# A nanobody against Sm protein F

The target is Sm protein F from rosids, a member of the RNA-binding Sm family. The site is mostly strand, with adjoining loops.

Target sequence, possibly one domain of the protein: MATIPVNPKPFLNNLTGKPVIVKLKWGMEYKGYLVSVDSYMNLQLANTEEYIEGQFTGNLGEILIRNDRKNQCHCVTA

Starting nanobody: QLQLVESGGGLVQAGGSLRLSCTASGFSILMGWFRQGPGKEREFVASIGSLGTSTYYADSVKGRFTISRDNAKNTLYLQMNSLKSEDTAVYYCAASRPANVLTLRKISSFGYWGKGTRVTVSS

The predicted pose of the binder on its target:
């Protein structure tokens, strides 16, 4: 089973202000604009669309995504 | 179990100012204020992220209300200026439920609530 790589904080800081896709477990993906990364590595997104197993499920707008040991996030450029 | 205690409510004349405080028993990554006026549902007022720099407001309070937090004291604030009679409500401090993804303005993202503090704005 492949391990999802964890983004280092300098990489996340460089993505602030840019469109991103944030990937979580079980096929959950959030496509939006990265607004901020906090000191706990939590991510704030704007204009966010939710995709579950590749299927669009809704516009969530402004969200906060927890990024901790139990819910590790992988962020890529959109 | 996160506990929230509001203070600062009271009677104030229209055009006046009031500052609400909320002391939390611990840290939350998303905190907010909601209010419930007479005969109305509880509505979003403002929310603030973990760093204290990302803030969100209902349209009806933008430019008049300022949300802030002091993470060292686990305290949330709402500065209310230019108060109107329609701001009369019970104001509730709220903190996010333990979820991986939280919408910043919706009541469904908040799982811990104070008992509320009453604000009455007289003309």
């Amino acid at each position: 089973m492949a391990t999802i790589p964890v983004n280092p904080k300098p990489f996340l800081n460089n993505l602030t202000g840019k469109p991103v896709i944030v990937k979580l477990k079980w096929g959950m993906e959030y496509k939006g604009y990265l607004v901020s990364v906090d000191s706990y590595m939590n991510l704030q997104l704007a204009n966010t669309e939710e995709y579950i197993e590749g299927q669009f499920t809704g516009n969530l707008g402004e969200i906060l995504i927890r990024n901790d040991r139990k819910n590790q996030c992988h962020c890529v450029t959109a | 179990q996160l506990q929230l205690v509001e203070s600062g409510g009271g009677l104030v004349q229209a055009g006046g100012s009031l500052r609400l405080s909320c002391t939390a028993s611990g840290f939350s990554i998303l905190m907010g204020w909601f209010r419930q006026g007479p005969g109305k549902e509880r509505e979003f007022v403002a929310s603030i992220g973990s760093l204290g720099t990302s803030t969100y407001y209902a349209d009806s309070v933008k430019g008049r209300f300022t949300i802030s937090r002091d993470n060292a004291k686990n305290t949330l604030y709402l500065q209310m200026n230019s108060l109107k009679s329609e701001d009369t409500a019970v104001y509730y401090c709220a903190a996010s439920r333990p979820a991986n993804v939280l919408t910043l303005r919706k009541i469904s993202s908040f799982g811990y609530w104070g008992k509320g503090t009453r604000v009455t704005v007289s003309s």

Every structure and every effect on binding here is computed, not measured. Numbering runs sequentially along each chain, without an antibody scheme. Target residues are marked as such, and all others are the nanobody's. Each step modifies the best design so far and is compared with it.

## The binding loops and the target's strands

At the start, Asn100, Leu102 and Leu104 in the third binding loop, CDR3, form backbone hydrogen bonds with target Arg66, Leu64 and Glu62. The CDR2 region faces target Asp38 and Gln44.

What follows from arginine in place of Ser96 and isoleucine in place of Leu104, both in CDR3?

Prediction: Predicted affinity falls. Ser96 has no steady contact, while Leu104 rests against target Gln44, Glu62 and Ile63. The variant cannot be placed reliably, so its contacts offer no explanation.

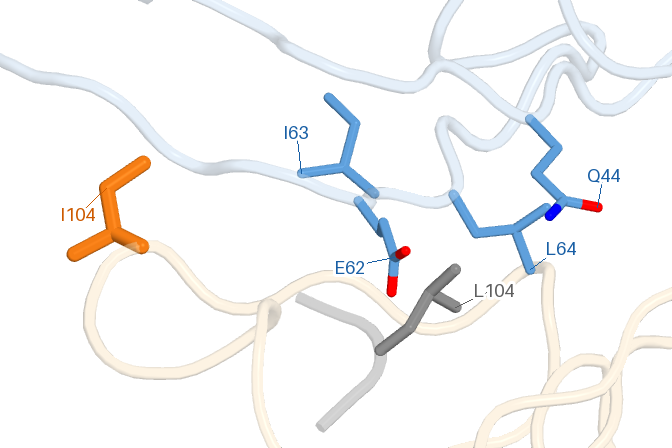
Isoleucine in place of Leu104, laid onto the earlier design's pose, with the old side chain gray, the new one orange and target Gln44, Glu62, Ile63 and Leu64 blue. Each close-up shows one of several predicted models, with close polar atoms joined by dashes; the text counts only contacts that most of the models share.

How does the design fare with glycine in place of Ser54 and threonine in place of Ser96?

Prediction: It is predicted to bind worse. Glycine lacks the hydroxyl of Ser54, a CDR2 residue that hydrogen-bonds to target Gln44. That may matter, but the new pose is uncertain and neither swap is tested alone.

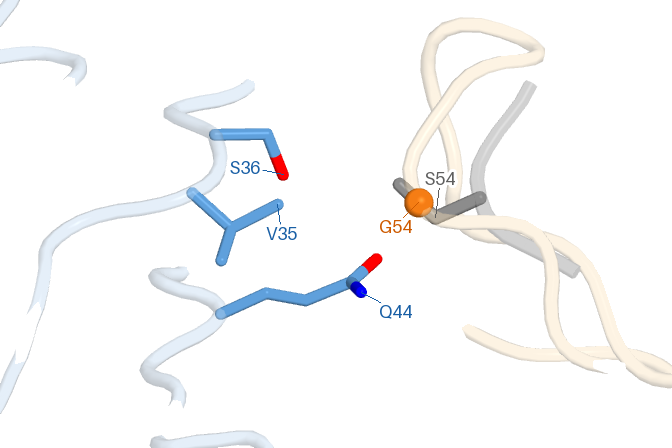
Glycine in place of Ser54, with target Val35, Ser36 and Gln44.

What about aspartate in place of Asn100 and glycine in place of Arg105?

Prediction: Predicted affinity is about the same, and neither swap is kept. Asp100 retains the backbone bond to target Arg66 and contact with target Asn71. The salt bridge from Arg105 to target Glu62 disappears, while Ser54 gains a hydrogen bond to target Ser36, so gains and losses may cancel.

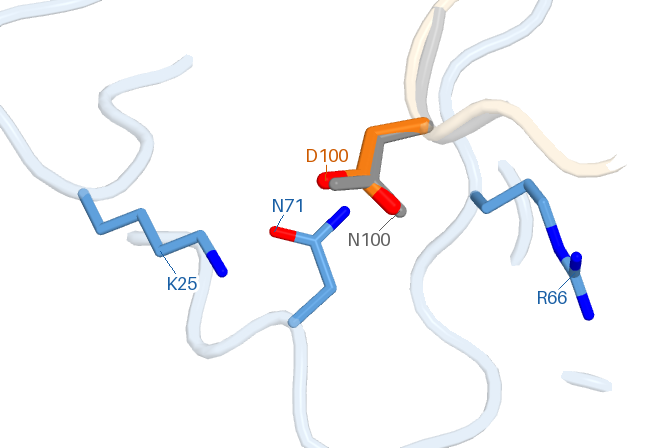
Aspartate in place of Asn100, with target Lys25, Arg66 and Asn71.

What happens with glutamine in place of Ile29 and tyrosine in place of Ser54?

Prediction: The variant is predicted to bind more weakly. Ile29, in CDR1, lies against target Leu64 and Arg66. Polar glutamine may suit that spot less, or tyrosine may crowd target Gln44, but no dependable pose supports either idea.

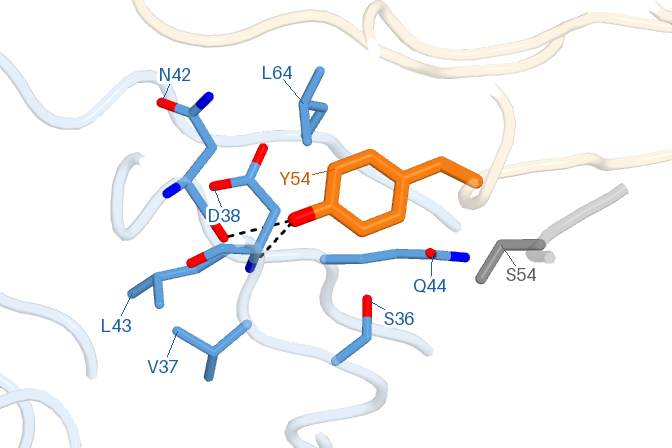
Tyrosine in place of Ser54, with target residues including Ser36, Asp38 and Gln44.

Does leucine in place of Val101 change anything?

Prediction: Predicted affinity is lower. Val101 nestles against target Tyr30, Ile63 and Ile65. This hydrophobic patch may prefer a compact side chain, though leucine's own contacts are unresolved.

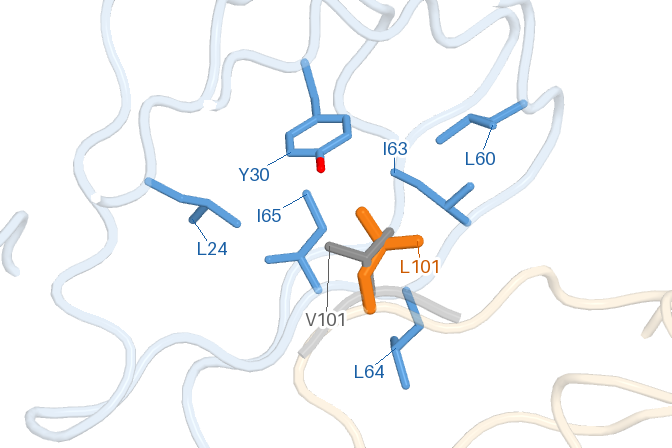
Leucine in place of Val101, with target residues including Tyr30, Ile63 and Ile65.

## Around target Gln44 and Leu60

What does leucine in place of Gly49 do in CDR2?

Prediction: Predicted affinity rises sharply, making this the best design so far. Glycine makes no steady contact, whereas leucine reaches target Gln44 and Leu64, probably burying nonpolar surface that was left uncovered. Elsewhere, Lys106 meets target Leu60, and Ser50 loses its hydrogen bond to target Asp38.

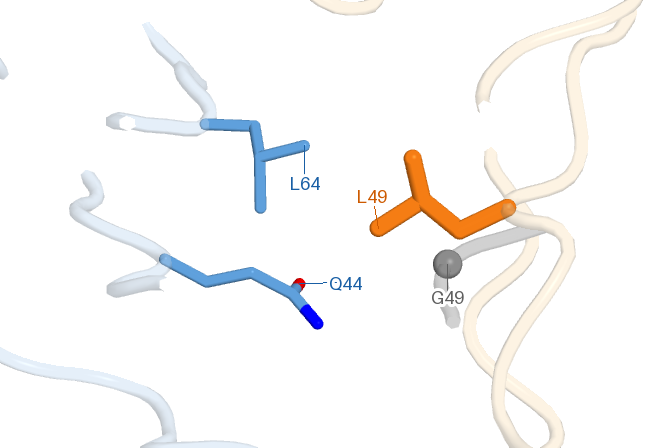
Leucine in place of Gly49, with target Gln44 and Leu64.

With Leu49 carried forward, what comes of asparagine in place of Leu51 and arginine in place of Lys106?

Prediction: The design is predicted to bind more tightly, and both swaps stay. Position 51 trades packing against target Asp38 for a glancing contact with target Gln44. Arg106 still lies against target Leu60 and adds a hydrogen bond to the backbone of target Asn59. Arginine is a versatile donor, but either swap could be responsible.

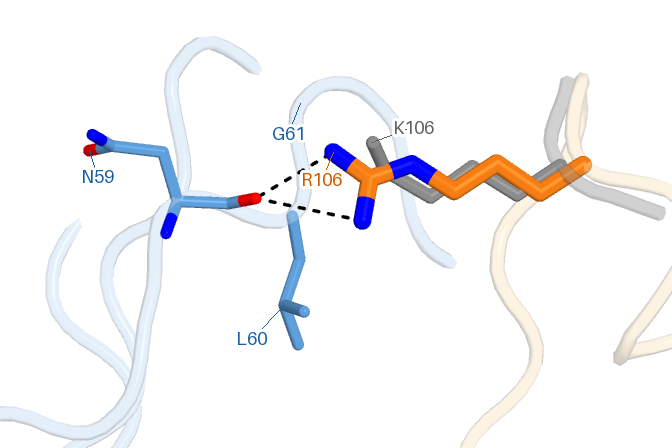
Arginine in place of Lys106, with target Asn59, Leu60 and Gly61.

What is the effect of lysine in place of Ser54 and leucine in place of Tyr56?

Prediction: Predicted affinity falls. Both original residues hydrogen-bond to target Gln44, and neither replacement does, which may explain the result. Lys54 only grazes target Val35, Ser36 and Gln44. Leu56 stays against target Glu62, and Leu104 gains contact with target Gln44.

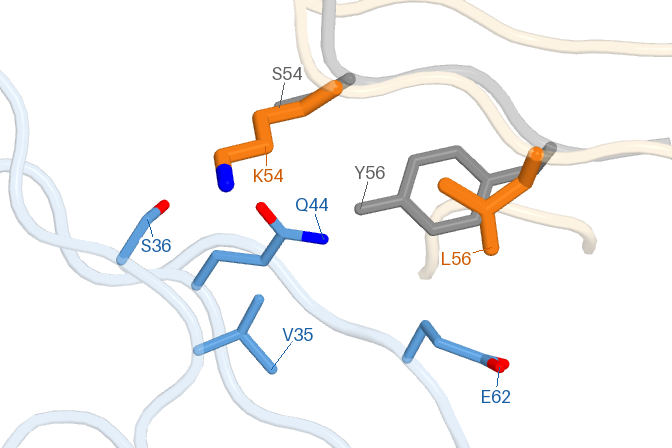
Leucine in place of Tyr56 and lysine in place of Ser54, with target Val35, Ser36, Gln44 and Glu62.

## Along target Leu60 to Arg66

How does CDR3 respond to lysine in place of Leu102?

Prediction: The design is predicted to bind far worse. The backbone bond to target Leu64 survives, but lysine brings a positive charge close to target Arg66. Repulsion is the likely cause.

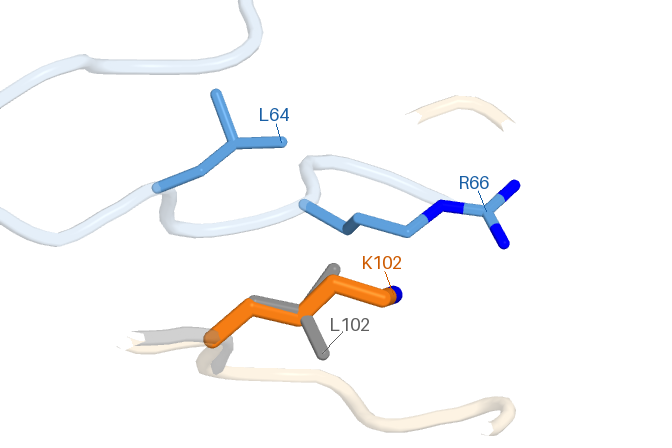
Lysine in place of Leu102, with target Leu64 and Arg66.

What results from phenylalanine in place of Leu49 and valine in place of Thr103?

Prediction: Predicted affinity is much lower. Phe49 keeps leucine's partners and adds target Asp38 and Asn42, while Phe27, Leu30 and Ser50 also gain contacts. In CDR3, however, position 103 loosens from target Leu60, Arg105 loses its salt bridge to target Glu62, and Arg106 loses its bond to target Asn59. The bulky ring may shift the nanobody at that loop's expense.

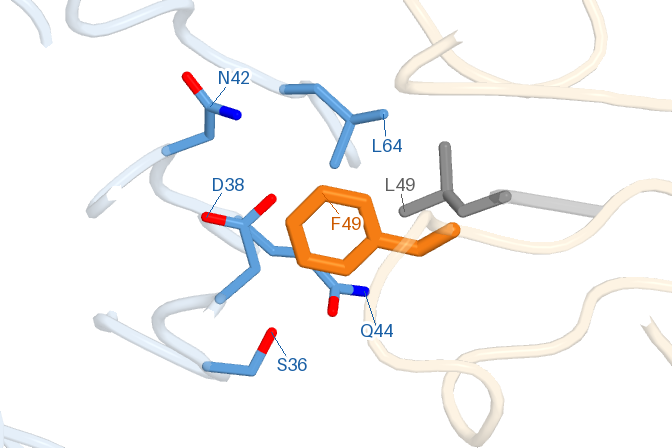
Phenylalanine in place of Leu49, with target Ser36, Asp38, Asn42, Gln44 and Leu64.

What if valine in place of Thr103 comes with leucine in place of Arg105?

Prediction: This pair is predicted to bind far more weakly. Val103 touches target Leu60 as threonine does, but Arg106 loses contact with that residue. Leu105 finds no steady partner and cannot replace the salt bridge to target Glu62. That loss may contribute, although it was tolerated in the earlier step with Gly105 and Asp100.

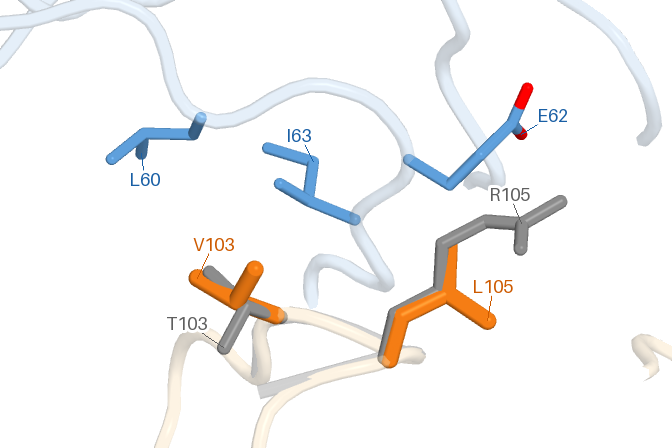
Valine in place of Thr103 and leucine in place of Arg105, with target Leu60, Glu62 and Ile63.

And threonine in place of Tyr56 together with valine in place of Thr103?

Prediction: Predicted affinity hardly moves, and the pair is not kept. Thr56 hydrogen-bonds to target Glu62 instead of target Gln44, and Val103 adds contact with target Ile63. Valine therefore seems unlikely to explain the two preceding drops by itself. Arg105 loses its salt bridge here too, so that loss is also an incomplete explanation.

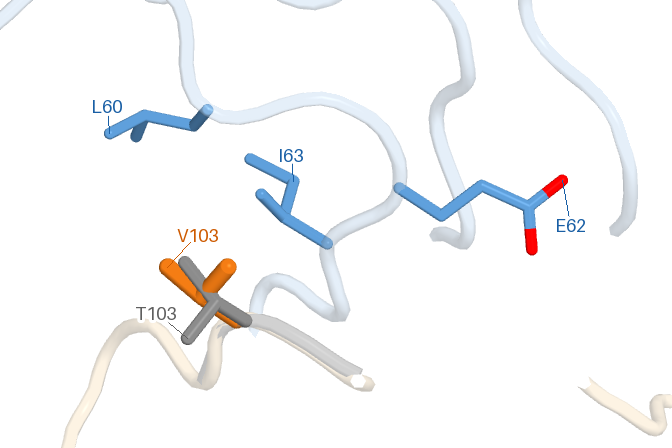
Valine in place of Thr103, with target Leu60, Glu62 and Ile63.

What does leucine in place of Tyr56 do alone?

Prediction: The variant is predicted to bind about as well, and Tyr56 stays. Leucine gives up the hydrogen bond to target Gln44 but still touches target Glu62, while Leu104 settles against target Gln44. This points to Lys54, or to losing both hydrogen bonds together, as the trouble in the earlier pairing.

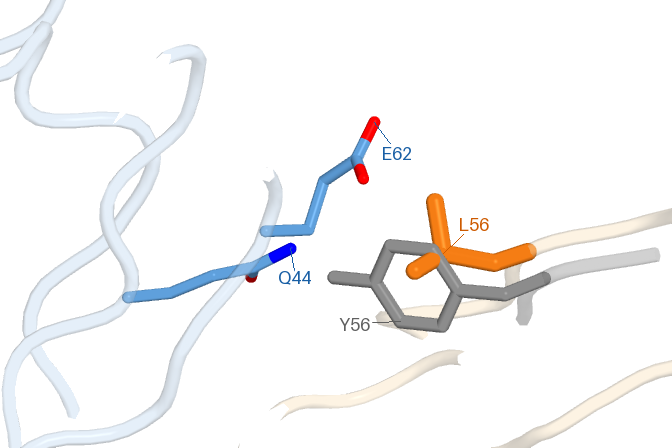
Leucine in place of Tyr56, with target Gln44 and Glu62.

How do valine in place of Thr53 and proline in place of Thr103 fare?

Prediction: Predicted affinity is essentially unchanged, and neither is carried forward. Position 53 has no steady contact before or after. Pro103 keeps target Leu60 and adds target Ile63, and Leu102 gains packing against target Leu64, without evident benefit.

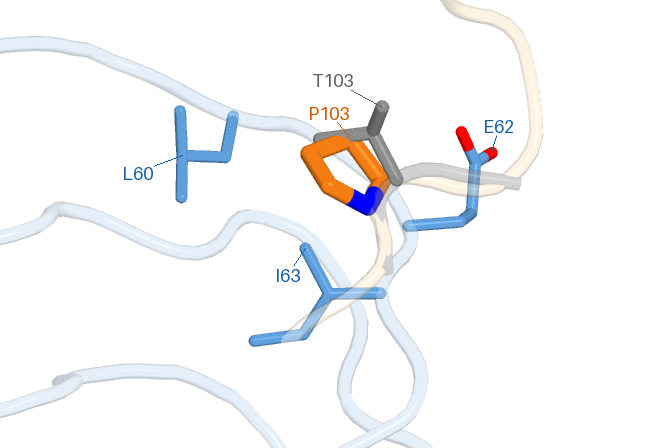
Proline in place of Thr103, with target Leu60, Glu62 and Ile63.

## Around target Arg66 and Tyr30

What happens with glutamate in place of Asn100?

Prediction: Predicted affinity stays level, so the swap is not adopted. Glu100 preserves the backbone bond to target Arg66 and touches target Asn71, but its charge finds no salt-bridge partner.

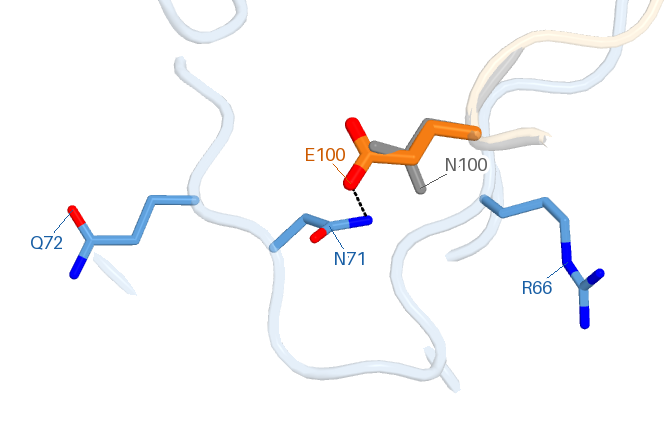
Glutamate in place of Asn100, with target Arg66, Asn71 and Gln72.

Does serine in place of Ala99 make a difference?

Prediction: The design is predicted to bind much as before, and Ala99 remains. Either residue only brushes target Arg66, so the added hydroxyl seems to have little to engage.

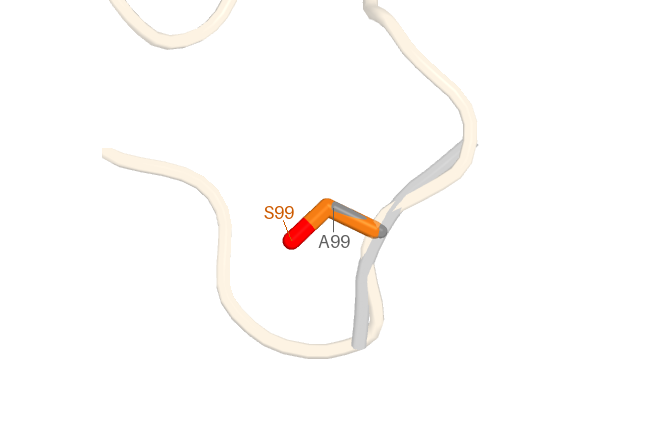
Serine in place of Ala99, with no target residue near enough to draw.

What follows from tyrosine in place of Val101?

Prediction: It is predicted to bind worse. Tyrosine keeps valine's contacts with target Tyr30 and Ile65, adds target Leu60 and Ile63, and hydrogen-bonds to target Glu50. These gains do not explain the result. As with leucine here, a larger side chain may fit less comfortably.

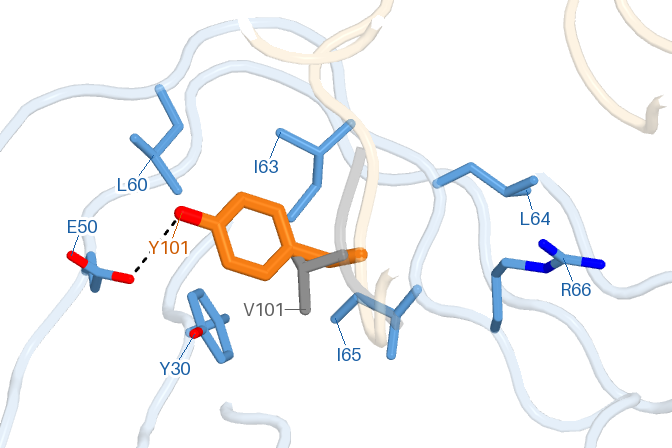
Tyrosine in place of Val101, with target residues including Tyr30, Glu50, Leu60, Ile63 and Ile65.

What comes of glutamate in place of Ser96 and aspartate in place of Asn100?

Prediction: Predicted affinity is higher, and both swaps are kept. Where serine has no steady contact, Glu96 forms a salt bridge with target Arg66. Asp100 keeps its backbone bond, forms salt bridges with target Lys25 and Arg69, and touches target Gln72. Leu102 also comes to rest against target Arg66. Matching this basic patch with acids probably helps, though neither swap is isolated and Asp100 made no such bridges in its earlier pairing.

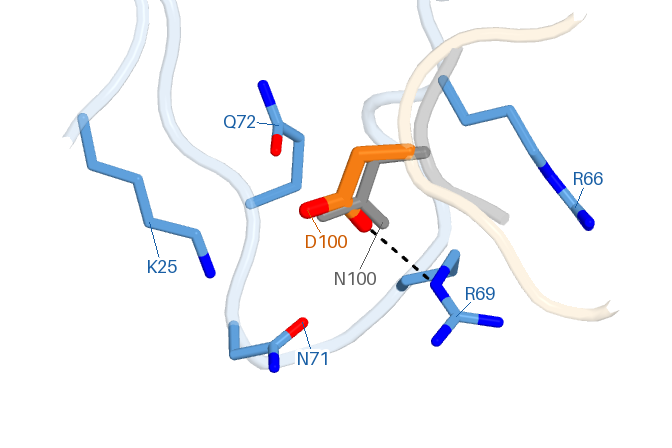
Aspartate in place of Asn100, with target Lys25, Arg66, Arg69, Asn71 and Gln72.

## The whole interface

The best design overall carries leucine in place of Gly49, asparagine in place of Leu51, glutamate in place of Ser96, aspartate in place of Asn100 and arginine in place of Lys106. It is predicted to bind far better than the start, with a confidently modelled interface.

Final sequence: QLQLVESGGGLVQAGGSLRLSCTASGFSILMGWFRQGPGKEREFVASILSNGTSTYYADSVKGRFTISRDNAKNTLYLQMNSLKSEDTAVYYCAAERPADVLTLRRISSFGYWGKGTRVTVSS

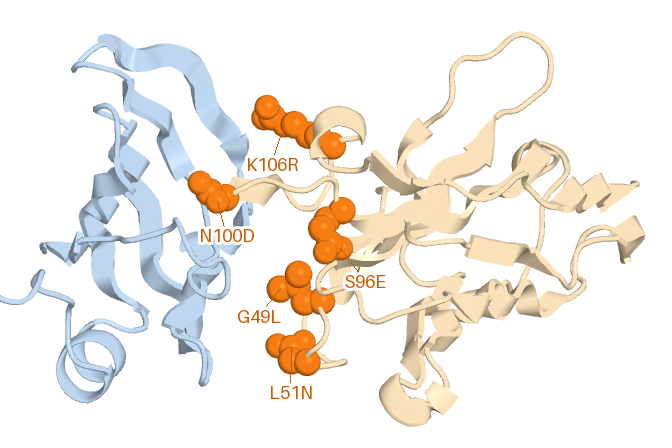
The whole final complex, with the target pale blue, the nanobody pale orange and side chains that differ from the start as orange spheres.

The predictions favor a CDR3 whose backbone at positions 100, 102 and 104 pairs with target Arg66, Leu64 and Glu62, surrounded by nonpolar side chains of suitable size. Leucine at 49, against target Gln44 and Leu64, gives the clearest single gain. Compact valine is preferred at 101, while Ile29 and Leu104 supply further packing.

Around this core, they favor Glu96 and Asp100 together, facing target Lys25, Arg66 and Arg69, and Arg106 beside target Asn59, tested only alongside Asn51. A small hydrogen-bonding serine at 54 and arginine at 105, opposite target Glu62, look worth retaining on less direct evidence. Positions 53, 56, 99 and 103 tolerate some variation.

The predictions argue against a positive charge at 102, larger side chains at 101 and probably an aromatic ring at 49, even when the extra bulk adds contacts.